Side-chain replacements in a nanobody against a DUF3375 family protein

The starting design was a 124-residue nanobody that sat against a helical face of the target, a DUF3375 family protein from Cyanophyceae. Structures and binding effects alike were computed rather than measured, so they could be mistaken.

Target sequence: MDHEKIKYELDTSPTLKLFRKGNAALILSFLYDQFKKTQRVSLSQIDLESRLGDYLEYLQDLEPNTYPQKPKDYLNEWCEDRLLRKTFDSNSDEPVFTLTPETEKAIAWLEDLQQKDEFVGTESRFLQTSINKLFKITGYRVTISQQAF

Starting nanobody: QVQLQESGGGLVQAGGSLRLSCTVSGRIPEFSIMGWFRQAAGKGREFVAAMRVRGNRTYHTDSVKGRFTISKDSAKNTMYLQMNSLKPEDTAVYYCAHDRSPFGPKSEEDYDNWGQGTQVTVSS

Predicted structure:
């Protein structure tokens, strides 16, 4: 896979773009808990807005001005970014949300990385080095990639 | 592995006060939530109050706002529910609970550790 193919994926993949977002920690922590930890396939907009609102208020108490948007605005943004899919139940006007496959991939990759961090000893040191390189590429990627051009 | 033990329940006249305690054993994650729920006879378990372990944010169901106060004493590893101006409608088994995540302070289904409960009876 050559430089141009890699650049294309980094610029267009919702999965890779998620890791490059300044608020990736908010998005990944919230969506992981709401969908993967509880094994929920879909959640109503009312539930997600209430839970995200409680979480945002808490985070803002700890660090003011960190995440200033309203819950509904974040949910809409995540749909536009192809991280969530919004649909309607035939029996209700209440929208429901599901993870996109692209977000499922991001969360699965993080879960895999977390499991490897539980290793101890020399083998764990080798795995940690590989994980740190990947984190530098994904979490620091914009800066390193721009410098390489 | 968090273990929870409630105490302080009992019989009290309407208008009276009680203070429930929830003693916690084990390590509590700092971004977790502690809550109080109650179950009246023949009814489902309902949210009463919750607090975040880190910070000062608290939550109360509307029917107890101004009457119940949730607090903690970190030195004693204990959460409290101060219940004032008690009404017969407050009669229930009260449970303390712990949610390992920073999400869903009001939702019973998000709490994964529960105490055994303590009976509160408010006579008219």
């Amino acid at each position: 896979m050559d430089h141009e193919k890699i650049k294309y994926e980094l610029d267009t993949s919702p999965t890779l773009k998620l890791f490059r977002k300044g608020n990736a920690a908010l998005i990944l922590s919230f969506l992981y808990d709401q969908f993967k930890k509880t094994q929920r396939v879909s959640l109503s907009q009312i539930d997600l807005e209430s839970r995200l609102g409680d979480y945002l208020e808490y985070l803002q108490d700890l660090e003011p001005n960190t995440y200033p948007q309203k819950p509904k605005d974040y949910l809409n943004e995540w749909c536009e970014d192809r991280l969530l899919r919004k649909t309607f139940d035939s029996n209700s006007d209440e929208p429901v949300f599901t993870l996109t496959p692209e977000t499922e991939k991001a969360i699965a990759w993080l879960e895999d990385l977390q499991q490897k961090d539980e290793f101890v000893g020399t083998e764990s040191r080798f795995l940690q080095t590989s994980i740190n390189k990947l984190f530098k590429i994904t979490g620091y990627r914009v800066t390193i990639s721009q410098q390489a051009f | 592995q968090v273990q929870l033990q409630e105490s302080g329940g009992g019989l009290v006249q309407a208008g009276g006060s009680l203070r429930l305690s929830c003693t916690v054993s084990g390590r509590i994650p700092e971004f977790s939530i502690m809550g109080w729920f109650r179950q009246a006879a023949g009814k489902g378990r309902e949210f009463v109050a919750a607090m975040r372990v880190r910070g000062n944010r608290t939550y109360h169901t509307d029917s107890v706002k101004g009457r119940f106060t949730i607090s903690k004493d970190s030195a004693k590893n204990t959460m409290y529910l101060q219940m004032n101006s008690l009404k017969p409608e407050d009669t229930a088994v009260y449970y303390c609970a712990h949610d390992r995540s920073p999400f869903g302070p009001k939702s019973e289904e998000d709490y994964d550790n529960w105490g055994q409960g303590t009976q509160v009876t408010v006579s008219s």

Numbering runs sequentially along each chain, with no antibody scheme applied. In CDR3, Phe103 lay against the target's Ser29, Phe30, Asp33 and Tyr55, with Pro102 also on Tyr55. Binder Lys106 formed a salt bridge to target Asp54, Glu109 to Arg40 and Arg51, and Asp110 to Arg51. Binder Phe31 in CDR1 and Arg52 in CDR2 rested on target Tyr58, while binder Arg57 paired with Glu57 and Asp61. Below, "the parent" means the best design at the time each mutant was made.

1. Predicted binding strength for the D110T mutant was far lower than for the parent. Asp110 in CDR3 had paired with the target's Arg51, and with threonine there the model found no reliable placement for the nanobody. Threonine is uncharged, so losing the salt bridge may have been more than this particular interface could absorb.

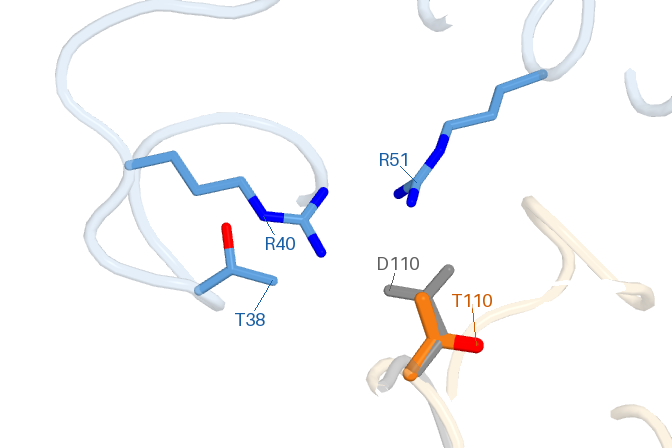
D110T laid onto the earlier design's pose near target Thr38, Arg40 and Arg51, with the old side chain gray, the new one orange and target residues blue. Each close-up shows one of several predicted models, with close polar atoms joined by dashes; the text counts only contacts that most of the models share.

2. R57T, K106M and D110L together produced much weaker predicted binding. Each removed a charged partner: CDR2 Arg57 for the target's Glu57 and Asp61, CDR3 Lys106 for Asp54, and CDR3 Asp110 for Arg51. No convincing complex remained. Stripping those salt bridges was a plausible cause, though their separate costs could not be told apart.

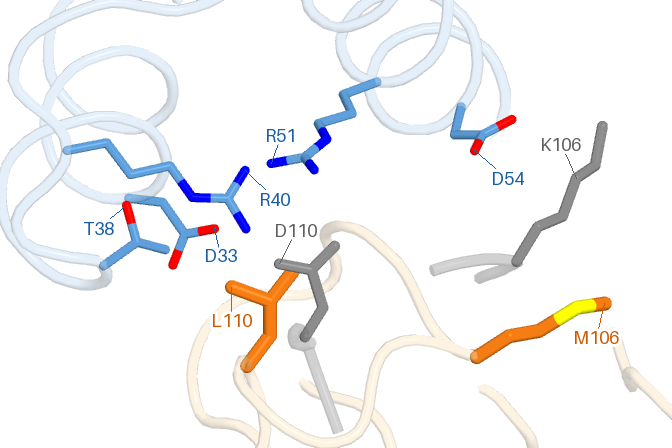
D110L and K106M with target Asp33, Thr38, Arg40, Arg51 and Asp54.

3. The predicted effect of R100G, S107Y and E109D, all in CDR3, was stronger binding, and this mutant became the parent. Ser107 had only grazed the target's Arg51, whereas tyrosine lay against Asp47, Ser50 and Arg51 and hydrogen-bonded to Ser50. Arg100 had held no steady contact, and glycine brushed target Lys37 and Thr138. The shorter Asp109 gave up its predecessor's salt bridges, keeping a faint contact with Arg40, and binder Arg54 left target Leu62. The tyrosine's added surface was an attractive explanation, but no mutant isolated it.

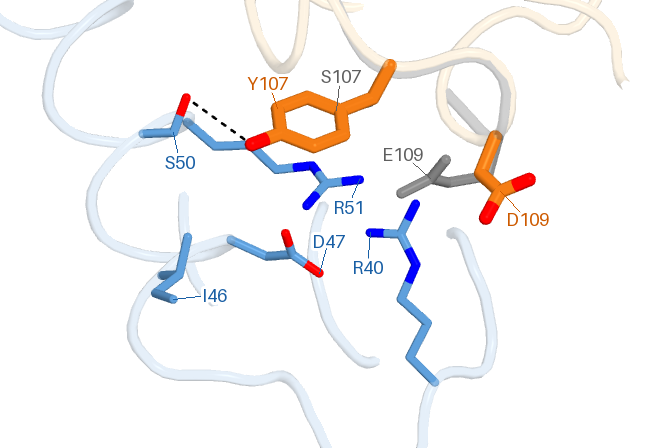
S107Y and E109D with target Arg40, Asp47, Ser50 and Arg51, the old binder laid onto the new pose.

4. With Y59R in place, the binder was predicted to fall far short of the parent. Tyr59 in CDR2 had rested on the target's Asp54. Arginine might look like a natural partner for that acid, yet the docking became uncertain. Perhaps the ring's shape mattered more than extra charge, since binder Lys106 already served Asp54.

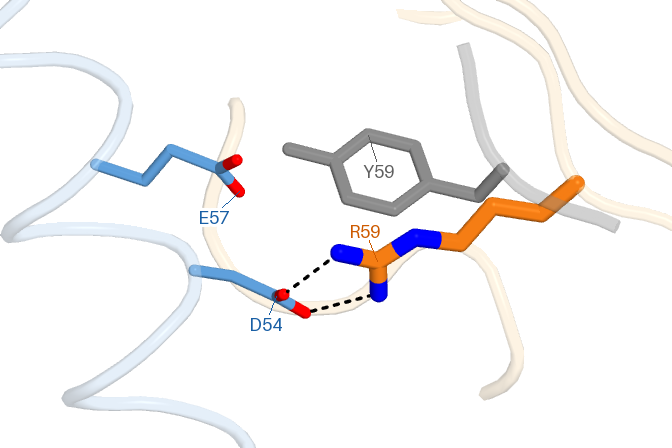
Y59R with target Asp54 and Glu57.

5. G104N ranked far below the parent in predicted binding. Gly104 in CDR3 had made only glancing contact with the target's Arg51, and the mutant had no dependable pose. That small contact hardly explained the loss. Glycine may have allowed a backbone turn or close approach that a side chain obstructed.

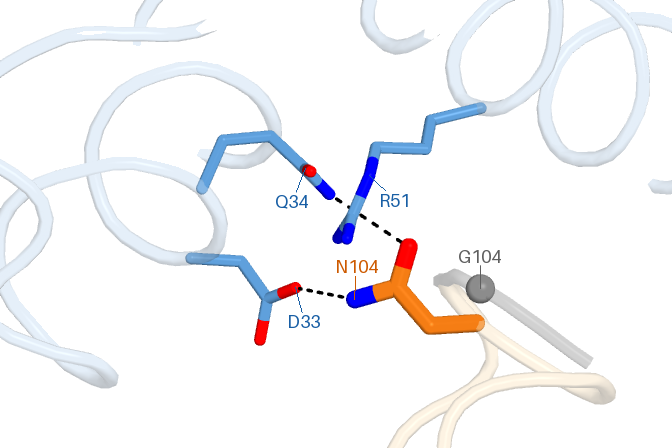
G104N with target Asp33, Gln34 and Arg51.

6. Against the target, the F31G, Y59K and Y107E mutant was predicted to perform far worse than the parent. It removed an aromatic ring from each CDR: Phe31 from the target's Tyr58 and Lys136, Tyr59 from Asp54, and Tyr107 from Asp47, Ser50 and Arg51. No trustworthy arrangement emerged, probably because so much contact surface went at once.

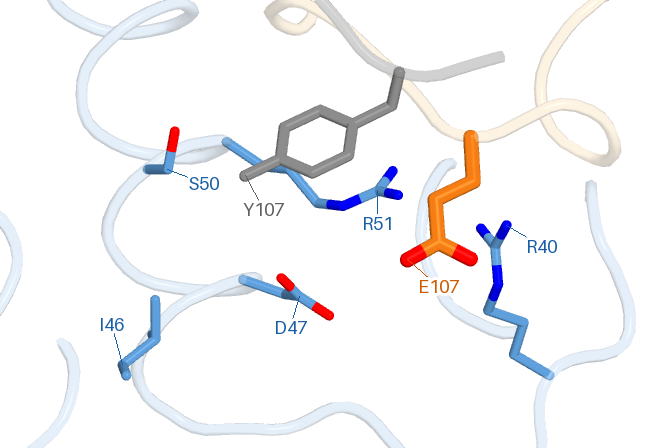
Y107E with target Arg40, Asp47, Ser50 and Arg51.

7. Binding for the M34L, Y107S and D109E mutant was computed to be far weaker than the parent's, with no settled pose. The last two replacements restored starting CDR3 residues, removing the ring beside target Ser50 and lengthening the acid near Arg40. Met34 in CDR1 had touched the target's terminal Phe149, which branched leucine might fit less well. Any of these could have contributed.

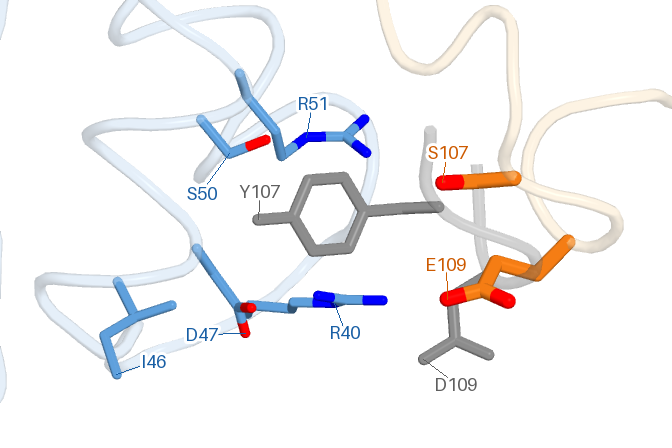
Y107S and D109E with target Arg40, Asp47, Ser50 and Arg51.

8. F31W produced essentially unaltered predicted binding, so the parent stayed. The larger CDR1 ring lay on the target's Tyr140 instead of Tyr58 and Lys136. Binder Arg54 gained contact with Leu62 and Pro102 with Tyr58, but hydrogen bonds from binder Arg54 to Tyr58 and Asn77 to Phe149 disappeared, as did Tyr107's contact with Asp47. The exchanges apparently balanced.

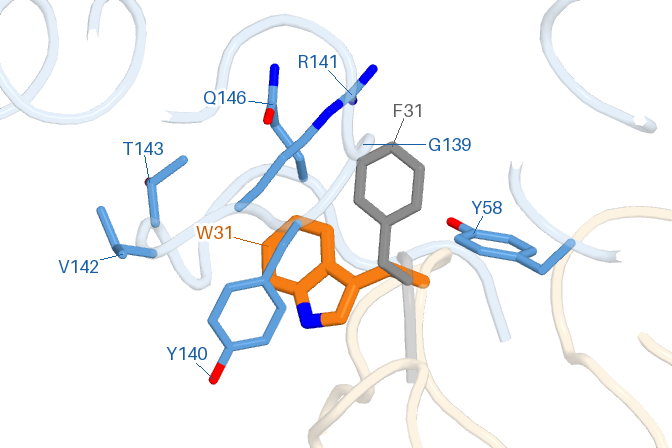
F31W with target Tyr58, Gly139, Tyr140 and Arg141.

9. The expected effect of F31L, R54S and Y107K was much weaker binding, and the model could not place this mutant with confidence. Leucine offered the target's Tyr58 less surface than Phe31 had, and lysine at 107 brought positive charge toward Arg51. Arg54 in CDR2 had bonded to Tyr58 through its backbone, which serine could in principle also do. No single culprit was identifiable.

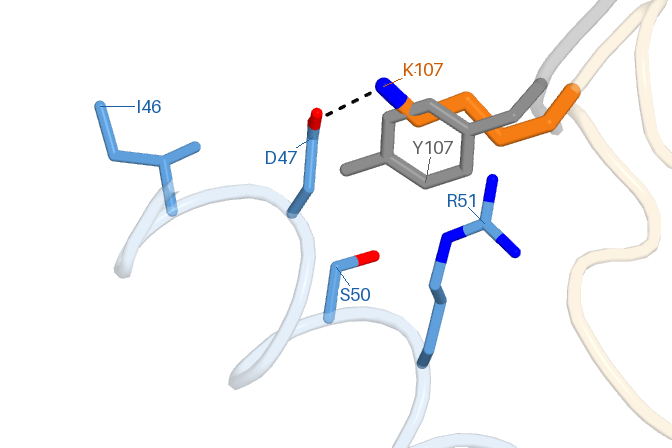
Y107K with target Ile46, Asp47, Ser50 and Arg51.

10. With F103M in place, the binder roughly matched the parent in the prediction and was not carried forward. Methionine kept this CDR3 position's contacts with target Ser29, Phe30, Asp33 and Tyr55, losing Thr138. Elsewhere, binder Pro102 reached Tyr58 while Phe31 left it, among other trades. The site seemed to accept a nonpolar side chain without a ring.

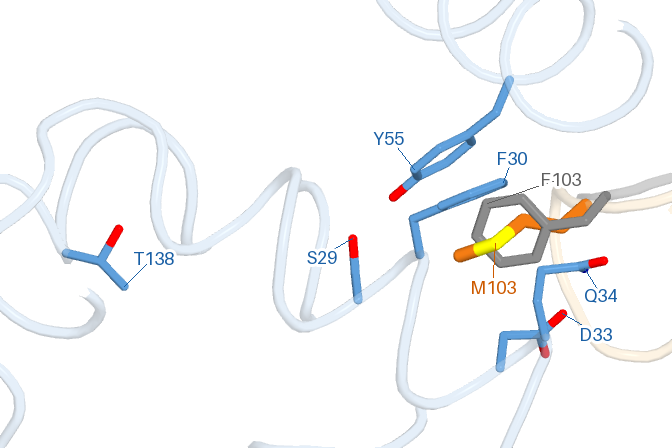
F103M with target Ser29, Phe30, Asp33, Tyr55 and Thr138.

11. G100E, F103Q and P105G in CDR3 stood far below the parent in computed binding, with no credible docking. Glutamate added bulk and charge where glycine had brushed target Lys37 and Thr138, glutamine put a polar amide against Phe30 and Tyr55, and glycine removed the proline resting on Asp54. Poorer packing and a looser loop were both possible causes.

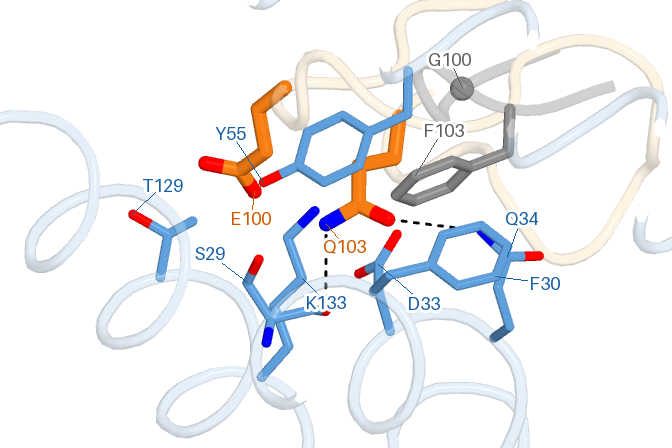
F103Q and G100E with target Phe30, Tyr55, Thr129 and Lys133.

12. Against the target, the F103Y mutant was predicted to perform worse than the parent. Tyrosine kept most of phenylalanine's contacts and added a hydrogen bond to target Ser29, but lost Thr138, and binder Asn77 lost its bond to the backbone of Phe149. Burying a hydroxyl here may have cost more than the new bond returned.

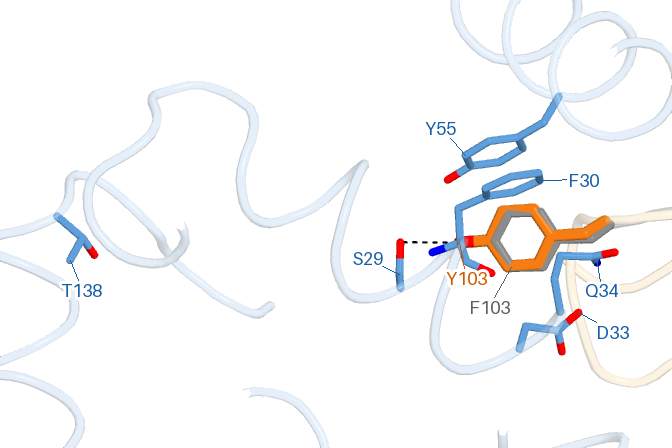
F103Y with target Ser29, Phe30, Asp33, Tyr55 and Thr138.

13. Predicted binding strength for P102W was far lower than for the parent. Pro102 had nestled against the target's Tyr55 and Thr138, and the tryptophan mutant had no well-defined pose. The big indole may not have fitted, or CDR3 may have needed proline's constraint on its backbone.

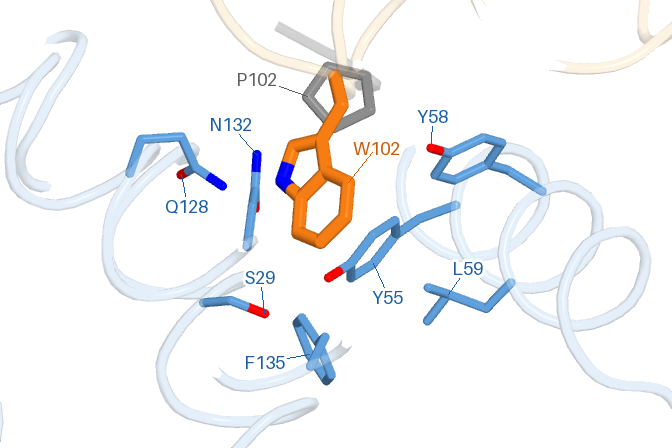
P102W with target Ser29, Tyr55, Tyr58 and Phe135.

14. E30F produced weaker predicted binding. Glu30 in CDR1 had hydrogen-bonded to the target's Gln147, whereas phenylalanine only lay against Gln147 and Val142. Binder Phe31 and Arg54 also lost their hold on Tyr58, and Pro102 moved from Tyr55 to Tyr58. The added nonpolar contact apparently did not repay these losses.

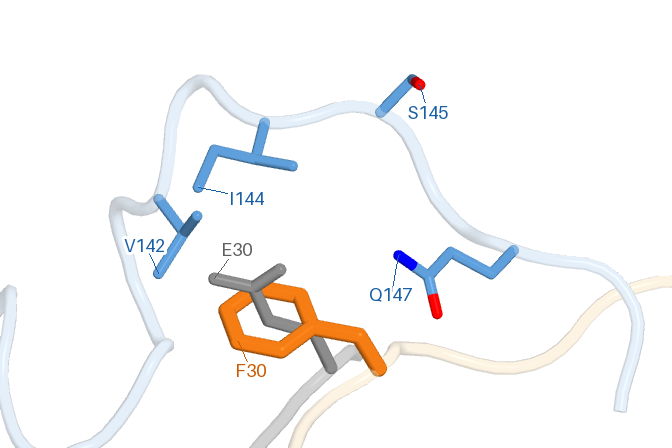
E30F with target Val142, Ile144, Ser145 and Gln147.

15. The predicted effect of R52Y and D110T was stronger binding, and this mutant became the parent. Tyr52 in CDR2 lay on the target's Tyr58 as arginine had, and binder Arg57 gained contact with Glu57 and Tyr58. Thr110 traded salt bridges to Arg40 and Arg51 for a backbone hydrogen bond to Lys37, while Tyr107 left Asp47. D110T alone had fared very badly in the starting design, so its effect seemed to depend on context, whether Tyr52 or the earlier CDR3 changes.

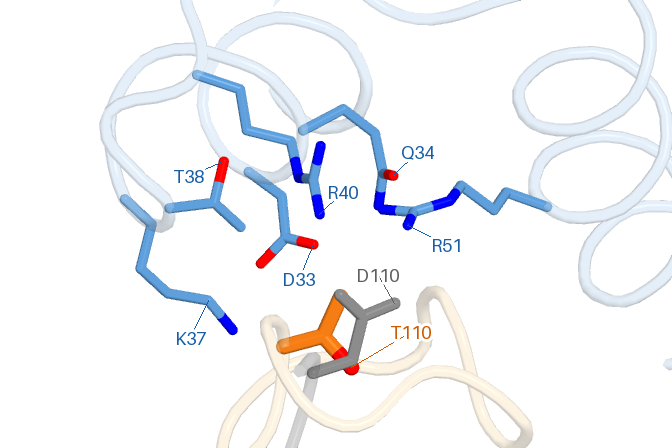
D110T with target Lys37, Thr38, Arg40 and Arg51.

16. With R54H in place, the binder was predicted to underperform the parent. Histidine kept this CDR2 position's backbone hydrogen bond to the target's Tyr58 and added contact with Leu62. However, the pose shifted and binder Tyr107 no longer rested on Ser50, so the local gain may have been paid for across the interface.

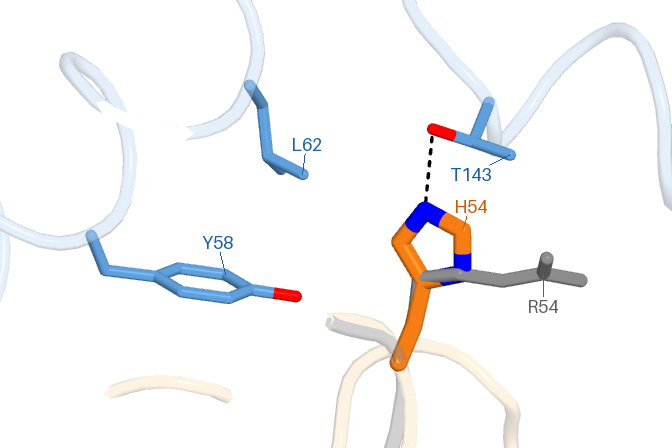
R54H with target Tyr58, Leu62 and Thr143, the old binder laid onto the new pose.

17. F103I ranked above the parent in predicted binding and was carried forward. Isoleucine kept the target's Phe30, Asp33 and Tyr55, gave up Ser29 and Thr138, and reached Gln34. Binder Pro102 moved from Tyr55 to Tyr58, and Arg57 lost its newly gained packing. Given methionine's tie and tyrosine's loss on the previous parent, a compact, branched, nonpolar shape probably suited this spot.

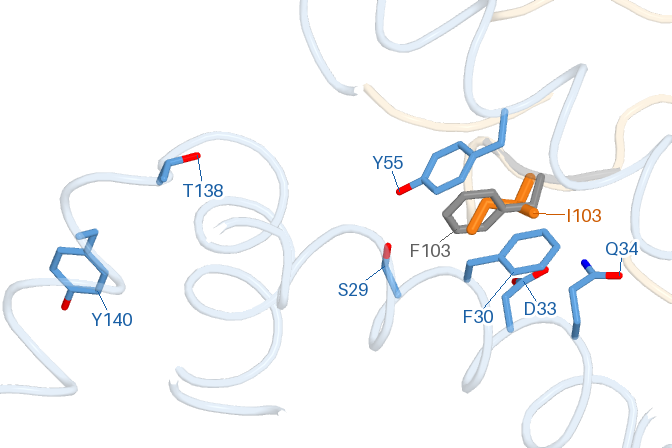
F103I with target Phe30, Asp33, Gln34 and Tyr55.

18. Against the target, the D99N mutant was predicted to perform better than the parent, and it was kept. Asp99 in CDR3 had formed a salt bridge with target Lys37 but sat close to the like-charged Asp33. Neutral asparagine hydrogen-bonded to Lys37, presumably without that repulsion. In CDR1, Arg27 gained contact with target Gln146, Ile28 a backbone hydrogen bond with Gln147, and Phe31 contact with Tyr58.

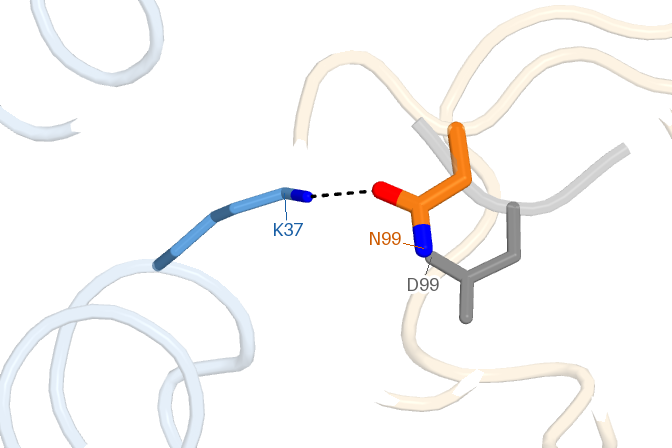
D99N with target Lys37.

That last mutant was the best overall. It carried R52Y, D99N, R100G, F103I, S107Y, E109D and D110T, had a confidently modelled interface, and was predicted to bind far better than the starting design.

Final nanobody: QVQLQESGGGLVQAGGSLRLSCTVSGRIPEFSIMGWFRQAAGKGREFVAAMYVRGNRTYHTDSVKGRFTISKDSAKNTMYLQMNSLKPEDTAVYYCAHNGSPIGPKYEDTYDNWGQGTQVTVSS

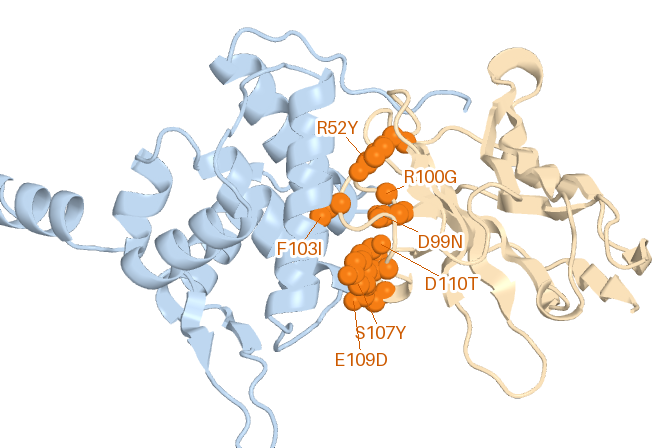
The whole final complex, with the target pale blue, the binder pale orange and side chains that differ from the start as orange spheres.

For this target, the predictions favored nonpolar contact surrounded by well-matched polar groups. Binder position 103 did best with isoleucine against target Phe30 and Tyr55, with Pro102 and Gly104 left alone. The preferred design had aromatics at 31 and 52 on Tyr58, at 59 on Asp54, and at 107 beside Ser50 and Arg51. Its Val24, Ile28, Met34, Val53, Lys72, Asn77 and Met79 gathered around the target's terminal Phe149, while Glu30 met Gln147.

The favored charges were binder Arg57 facing Glu57 and Asp61, Lys106 facing Asp54, and Asp109, which in the final model bridged to Arg40 and Arg51. Where target Asp33 and Lys37 lay close together, a neutral hydrogen-bonding side chain at 99 beat an acid. The predictions argued against tryptophan at 102, tyrosine at 103, asparagine at 104, phenylalanine at 30, histidine at 54 and arginine at 59, and against stripping several rings or salt bridges at once.